A nanobody against a Gemmatimonadota HMA domain

Our target is an HMA domain-containing protein from Gemmatimonadota: MAEPKECGCHVRPLEPKAVPPDRATVTACLAVWGMGCPNCATRVRNALVGLQGVAATYVSLAPPIASVRYDPASVTESDLIAAVAGAAAGTSHEYWARILL

We start from this nanobody: EVQLVESGGGLVQPGGSLRLSCAASGRTSSVRLVGWFRQAPGKGRELVASIDTSSGDTYYPDSVEGRFTISRDNAKRMVYLQMNSLRAEDTAVYYCAALEILEDGEPRIYWGQGTQVTVSS

This is the structural model for those sequences.
């Protein structure tokens, strides 16, 4: 069933999972490529926030960056990069990321 | 608050060089990352260089690596982008950006007004 682009593309933000504040001690900032619309930014955010050990995620479309606060014992930088790439699954988009700090 | 002012843009032939400057003022002590973005007509802003203010680590995407160099002079609160071996596809407005990470992980980004770089024969 085909839906209008805005209705079919709309992605609802997920809530972060509970992570103890003293465990989520690292914030990473990533450059992100491939996001072309606000739904892309929400898709990337949801993929990151869905990782076990991520306490907060902020994704901007302009400029295309993500900030992730996480537990380094649970989540690696490779996990963050893979989550961004995986957020495009089932779409015509392709996303990728690099760690900046 | 952080204020950024870019300078050094202009018209250059392919293969030429330019050096962009970014003067920072205001409360710069909490800035975690400084970088340069560019925006070509009809496209989004693209990161072309960044420097971590704590570690000094730099990053360049493949499209500019080996040709562009970011550097800084902390005493003068200046950040520079040396651009060598310029190509037509480097034509864009270049923006200096400074990134602050708030306590909750929220990024706050400060932008200059941009400087035009045009690479054309």
């Amino acid at each position: 069933m085909a839906e209008p682009k805005e209705c079919g593309c709309h992605v609802r933000p997920l809530e972060p999972k509970a992570v103890p504040p003293d465990r989520a001690t690292v914030t990473a900032c990533l450059a992100v490529w491939g996001m072309g619309c606000p739904n892309c930014a929400t898709r990337v955010r949801n993929a990151l926030v869905g990782l076990q050990g991520v306490a907060a995620t902020y994704v901007s479309l302009a400029p295309p960056i993500a900030s992730v606060r996480y537990d380094p014992a649970s989540v690696t930088e490779s996990d963050l990069i893979a989550a961004v790439a995986g957020a495009a699954a089932g779409t015509s988009h392709e996303y990728w990321a690099r760690i900046l700090l | 608050e952080v204020q950024l002012v870019e300078s050094g843009g202009g018209l250059v032939q392919p293969g030429g060089s330019l050096r962009l400057s970014c003067a920072a003022s205001g409360r710069t002590s909490s800035v975690r990352l400084v970088g340069w973005f560019r925006q070509a007509p009809g496209k989004g802003r693209e990161l072309v260089a960044s420097i971590d203010t704590s570690s000094g680590d730099t990053y360049y995407p493949d499209s500019v690596e080996g040709r562009f160099t970011i550097s800084r002079d902390n005493a003068k609160r200046m950040v520079y982008l040396q651009m060598n071996s310029l190509r037509a596809e480097d034509t864009a407005v270049y923006y200096c950006a400074a990134l602050e990470i708030l306590e909750d992980g929220e990024p706050r980004i400060y932008w200059g007004q941009g400087t035009q770089v045009t690479v054309s024969s």

The site is mostly β-strand, with Pro63 and Pro64 in a loop. The binder's CDR1 and CDR2 meet the target's Trp33, Arg98, Leu100 and Leu101, while CDR3 lies over Thr27, Cys29, Tyr58, Pro63, Ile65 and Ser67. Numbering is sequential along each chain, not by an antibody scheme.

Every structure and binding effect here is computed, not measured. Each variant is built on the best design so far, the baseline, and compared with it.

1. Binding after D52N/Y59E is predicted to improve. In CDR2, Tyr59 rests against the target's Trp33, Arg98 and Leu100, whereas Glu59 keeps only Leu100. Other binder residues step in: Leu47 reaches Trp33, Tyr60 makes a backbone hydrogen bond to Arg98, and Asp62 forms a salt bridge with it. Residue 52 remains peripheral. These new contacts may explain the gain, though neither substitution can claim it alone. This becomes the baseline.

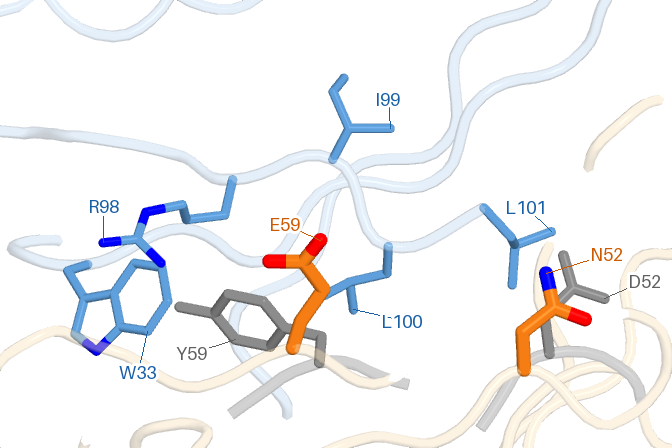
D52N/Y59E near the target's Trp33, Arg98 and Leu100, with old side chains gray, new ones orange and target residues blue. Throughout, dashed lines are the polar contacts of just the one model drawn; a bond that most other predictions lack is treated as absent in the text.

2. G105N/E106Q appears to impair predicted binding. In CDR3, Asn105 keeps glycine's backbone hydrogen bond to the target's Ser67, adds a hydrogen bond to Thr27 and touches Arg69. Gln106 lies against the target's Tyr58, as glutamate does. The added contacts don't explain the decline, and the baseline stays.

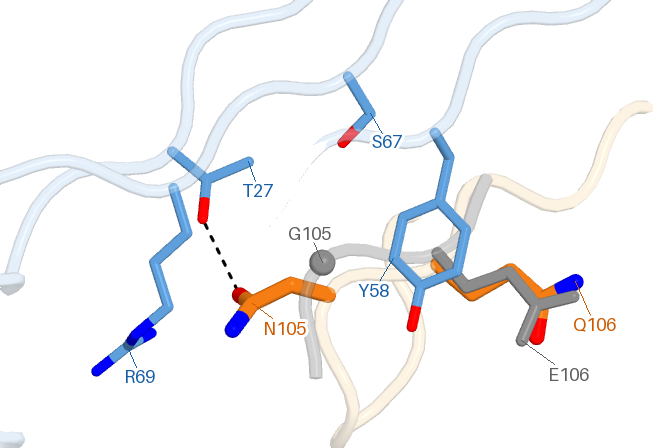
G105N/E106Q with the target's Thr27, Tyr58, Ser67 and Arg69.

3. The modelled grip of the L33F/G105L variant loosens sharply, and no reliable complex emerges. In the baseline, CDR1's Leu33 nestles against the target's Leu100 and Leu101, and Gly105 bonds to Ser67. Both replacements are bulkier, so crowding at either spot is plausible.

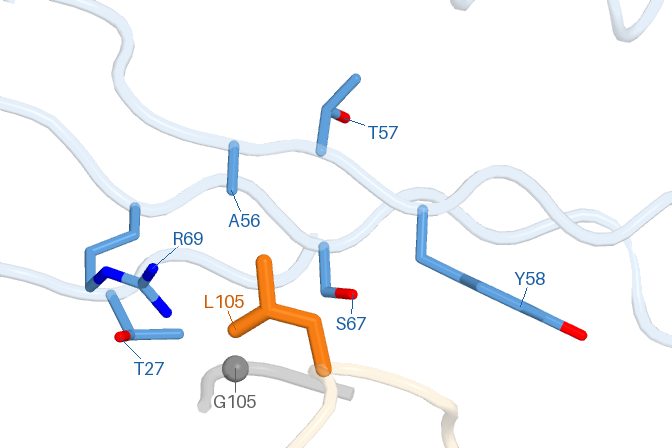
G105L beside the target's Thr27, Tyr58, Ser67 and Arg69.

4. Predicted binding after I101L/E106G is greatly reduced. The binder's new Leu101 meets the target's Thr27 more fully than isoleucine does, but Gly106 only grazes Tyr58, and neighbouring Pro107 loses the target's Ile65. Removing a side chain may both uncover Tyr58 and slacken the loop.

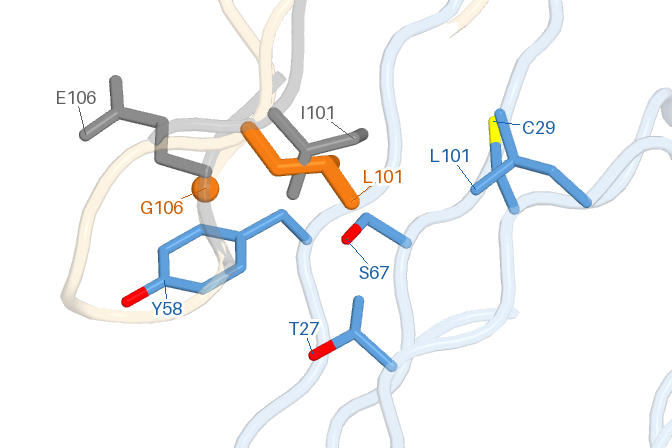
I101L/E106G with the target's Thr27, Cys29 and Tyr58.

5. N52Q/L99T appears to weaken modelled binding severely, leaving no dependable pose. The binder's Asn52 only brushes the target, while Leu99, in CDR3, sits against the target's Cys29. Shortening that leucine and making it polar is the more obvious suspect, but the two changes aren't separated.

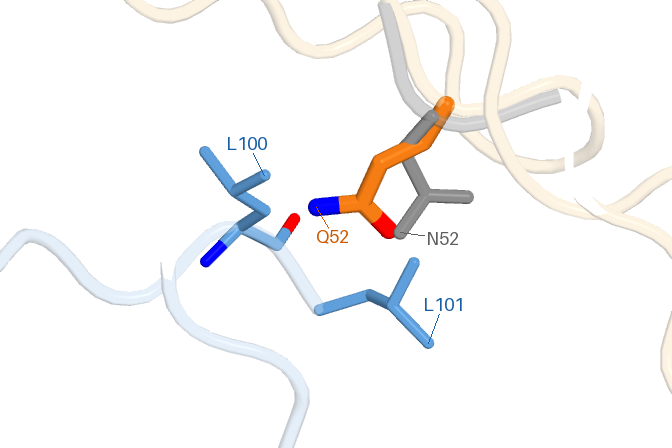
N52Q near the target's Leu100 and Leu101, with the variant laid onto the earlier design's pose.

6. The predicted grip of the D104L/I109V variant neither tightens nor loosens appreciably. CDR3 trades Asp104's hydrogen bond to the target's Tyr58 for a backbone bond from Leu104 to Arg69. The shorter Val109 holds the target's Pro63 but loses Ile65. Neither lost contact seems essential, and we keep the baseline.

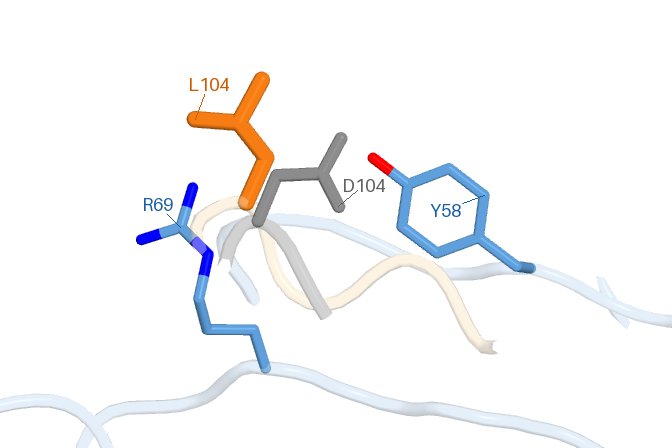
D104L with the target's Tyr58 and Arg69.

7. Computed binding after L33P/L99I falls steeply, with no trustworthy arrangement of the pair. The replaced leucines face the target's Leu100 and Leu101, and its Cys29, respectively. Proline constrains the backbone and isoleucine branches close to it, so shape may matter beyond hydrophobicity.

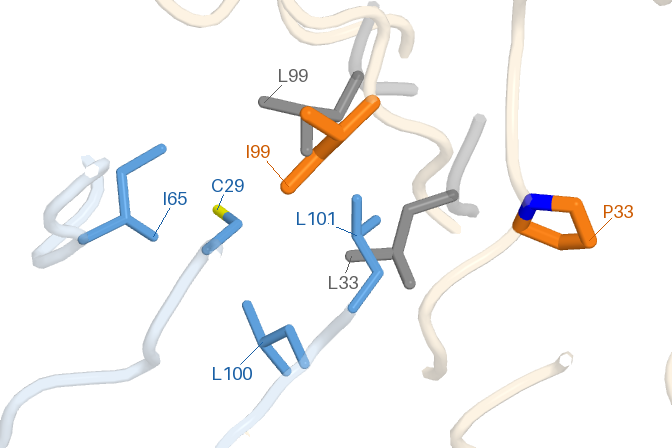
L33P/L99I with the target's Cys29, Ile65, Leu100 and Leu101.

8. I101L/P107V appears to impair predicted binding badly. The binder's Leu101 gains contact with the target's Thr27 and Leu101. But where Pro107 fits against the target's Tyr58, Ile65 and Ser67, valine merely skims the surface, and the binder's Leu99 comes off Cys29. Proline's ring probably supplies both fit and loop rigidity.

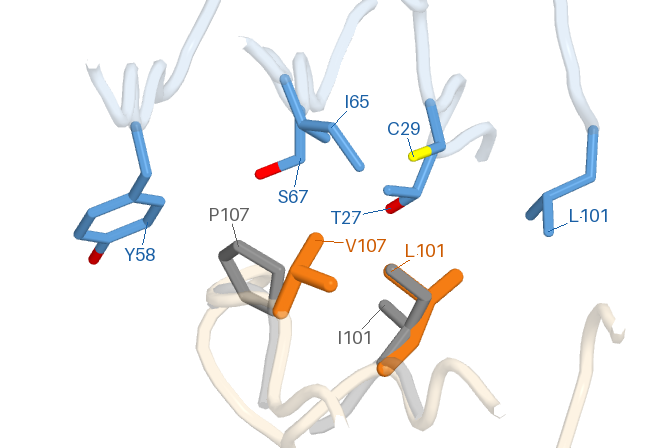
I101L/P107V with the target's Thr27, Tyr58, Ile65 and Ser67.

9. The grip of the L33E/I101L variant is expected to loosen drastically, and the model finds no convincing pose. Glu33 would put a charge against the target's Leu100 and Leu101, which is usually costly. Since both earlier I101L variants still dock, suspicion falls on the glutamate, although all three fare poorly.

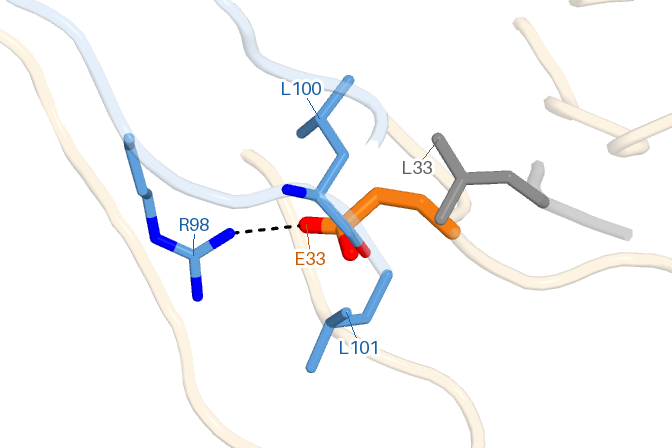
L33E beside the target's Arg98, Leu100 and Leu101.

10. Binding after D104T/E106R is predicted to improve. Thr104 gives up aspartate's hydrogen bond to the target's Tyr58, and the binder's Leu99 eases away from Cys29. Arg106 takes over glutamate's place against Tyr58. Arginine pairs well with aromatic rings, and CDR3 sheds two negative charges; either might help, though the contacts show no clear gain. Both substitutions join the baseline.

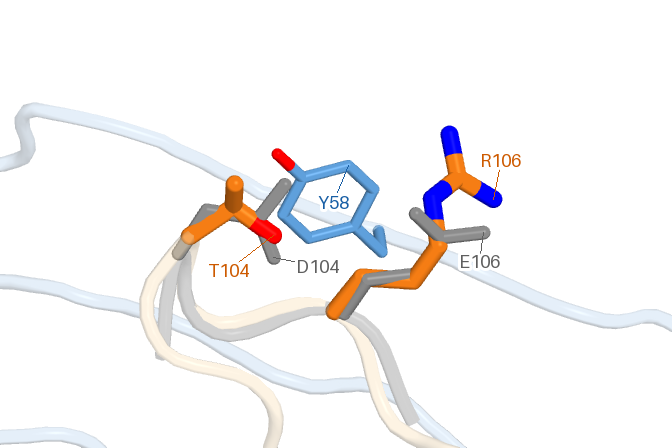
D104T/E106R beside the target's Tyr58.

11. G105R/R106L appears to damage computed binding heavily, and no credible complex forms. A long, charged side chain replaces the glycine that bonds to the target's Ser67, while leucine replaces the arginine on Tyr58. Either could unseat this stretch of CDR3.

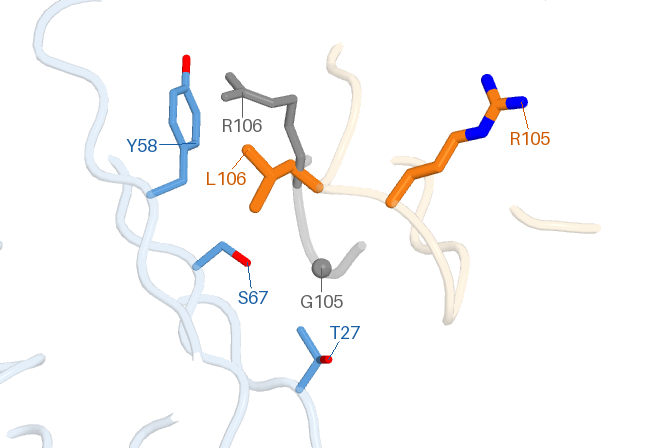
G105R/R106L with the target's Thr27, Tyr58 and Ser67.

12. The modelled grip of the N52D/G105Y variant loosens markedly. Tyr105 keeps the Ser67 bond and spreads over the target's Ala56, Thr57 and Tyr58, while the binder's Phe37 gains Pro64. However, the binder's Ile101 and Ile109 lose Thr27 and Ile65, respectively. Asp52 merely restores a peripheral starting residue, so the likelier cause is tyrosine displacing the loop.

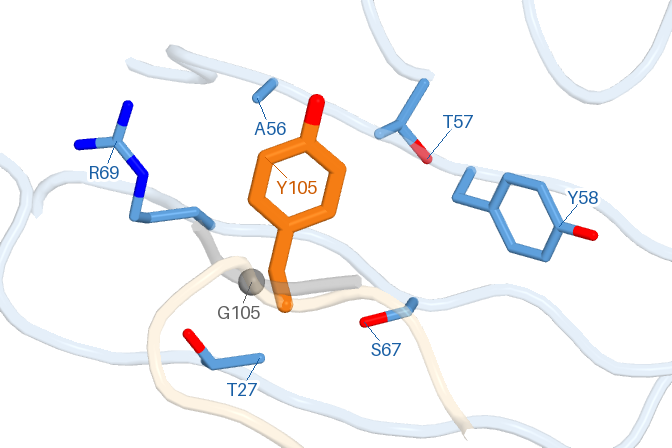
G105Y with the target's Ala56, Thr57, Tyr58 and Ser67.

13. Predicted binding after L33F/E59L is much reduced. Phe33 still touches the target's Leu100 and Leu101, and the binder's Leu99 regains Cys29. But Glu59, which in this baseline contacts Leu100 and forms a salt bridge with Arg98, becomes a leucine that only leans on Arg98. The binder's Asp62 loses its bridge too, and Leu47 leaves Leu100. Those losses may account for the drop.

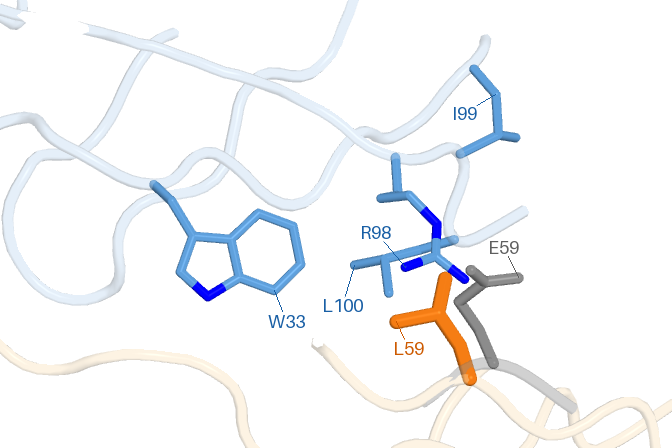
E59L with the target's Trp33, Arg98 and Leu100.

14. L99S/G105I appears to impair modelled binding severely, with no reliable docking. Leu99 now only brushes the target, so a small polar serine might do more harm to the loop's own support than to the interface. Isoleucine, meanwhile, adds branched bulk opposite the target's Ser67.

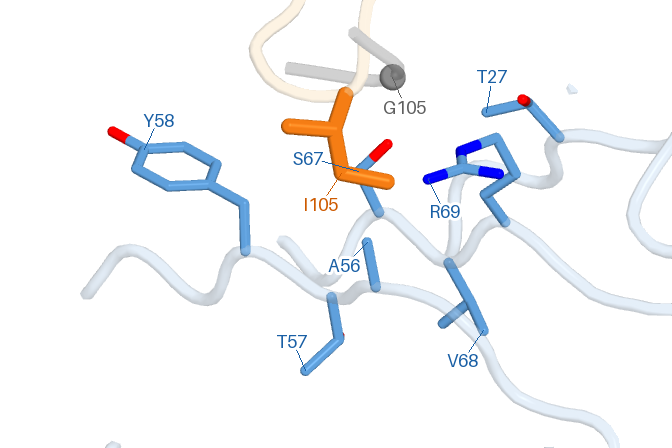
G105I among the target's Thr27, Tyr58, Ser67 and Arg69.

15. The grip of the L33M/E59Y variant is predicted to loosen greatly, and its pose is unresolved. Tyr59 cannot form glutamate's salt bridge to the target's Arg98, but the starting design docks with tyrosine here. That points toward flexible Met33 as a poor stand-in against the target's Leu100 and Leu101.

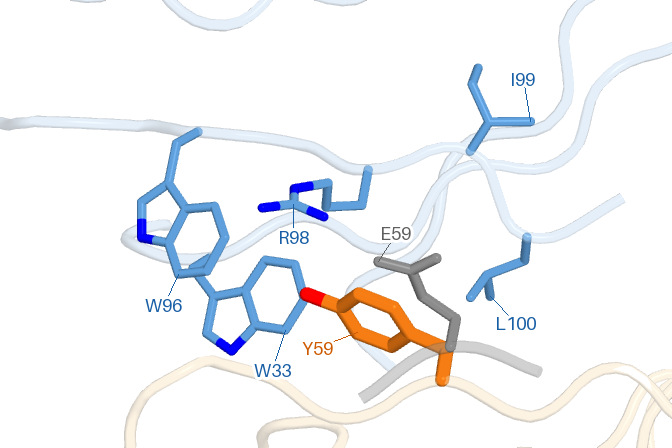
E59Y with the target's Trp33, Trp96, Arg98 and Leu100.

16. Computed binding after T53V/E59Y improves. Tyr59 gives up the salt bridge but again covers the target's Trp33, Arg98 and Leu100. The binder's Leu47 loses Ala31 and Trp33, and Tyr60 loses its bond to Arg98. Residue 53 has no steady target contact either way, so any effect is probably indirect. Tyrosine evidently suits this setting, strengthening the case against Met33. Both substitutions are carried forward.

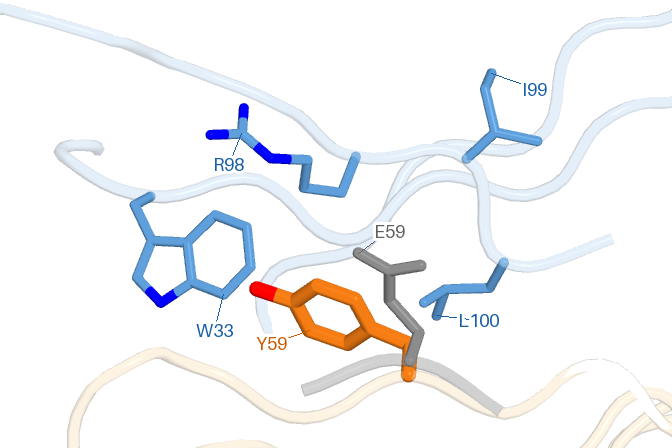
E59Y with the target's Trp33, Arg98, Ile99 and Leu100.

17. N52E/P107T appears to cut predicted binding sharply, leaving no dependable pose. Glu52 brings a charge near the target's Leu100 and Leu101, while Thr107 removes the ring seated against Tyr58, Ile65 and Ser67. Alongside the valine result, this suggests that the proline matters.

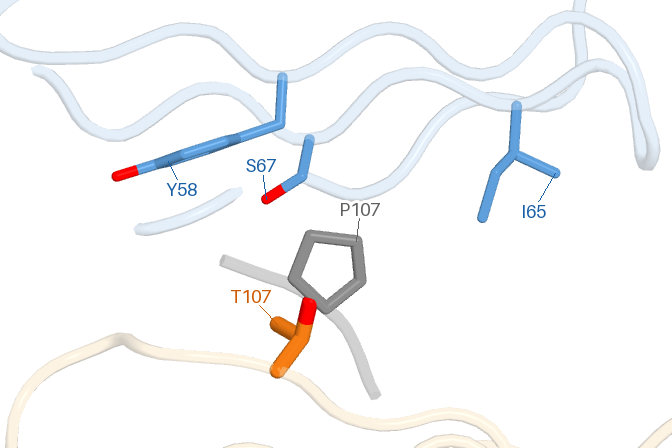
P107T near the target's Tyr58, Ile65 and Ser67, with the variant laid onto the earlier design's pose.

18. The expected grip of the L33T/E103A variant loosens dramatically, again without a convincing complex. The binder's Glu103 only grazes the target's Arg69, so the likelier problem is Thr33, shorter and more polar than the leucine that meets the target's Leu100 and Leu101.

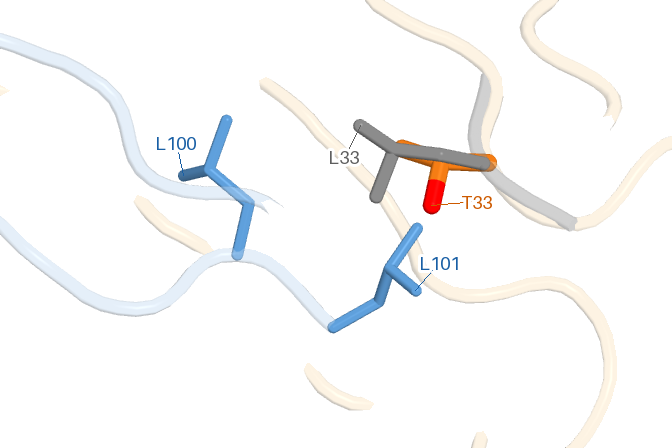
L33T near the target's Leu100 and Leu101, with the variant laid onto the earlier design's pose.

The best design overall is variant 16: EVQLVESGGGLVQPGGSLRLSCAASGRTSSVRLVGWFRQAPGKGRELVASINVSSGDTYYPDSVEGRFTISRDNAKRMVYLQMNSLRAEDTAVYYCAALEILETGRPRIYWGQGTQVTVSS

It differs from the start by D52N/T53V/D104T/E106R, with residue 59 back at tyrosine. Its predicted binding is far better, and its interface is modelled with confidence.

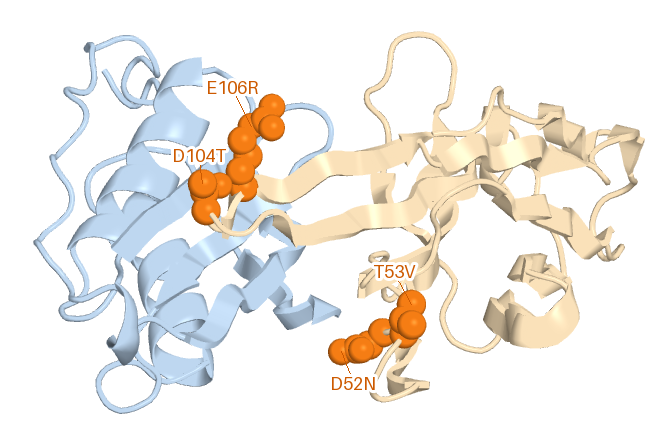
The final complex, with the target pale blue, the binder pale orange and side chains that differ from the start as orange spheres.

So what does this target want? Remembering that substitutions always come in pairs here, the predictions favor leucine at binder position 33, against the target's Leu100 and Leu101, flanked by the binder's Arg32 and Leu47. At 59, they favor tyrosine across the target's Trp33, Arg98 and Leu100, with glutamate a workable alternative.

In CDR3, they favor Gly105 bonding through its backbone to the target's Ser67, Arg106 on Tyr58, and Pro107 against Tyr58, Ile65 and Ser67. The binder's Ile101 meets Thr27, while its Phe37, Ile109 and Trp111 gather around Pro63. Position 104 is more forgiving and ends as threonine, its backbone bonded to the target's Arg69.

The predictions argue against adding any side chain at 105 and against replacing the binder's Leu33, Leu99, Ile101 or Pro107: every variant that does so fares worse, even when it adds contacts.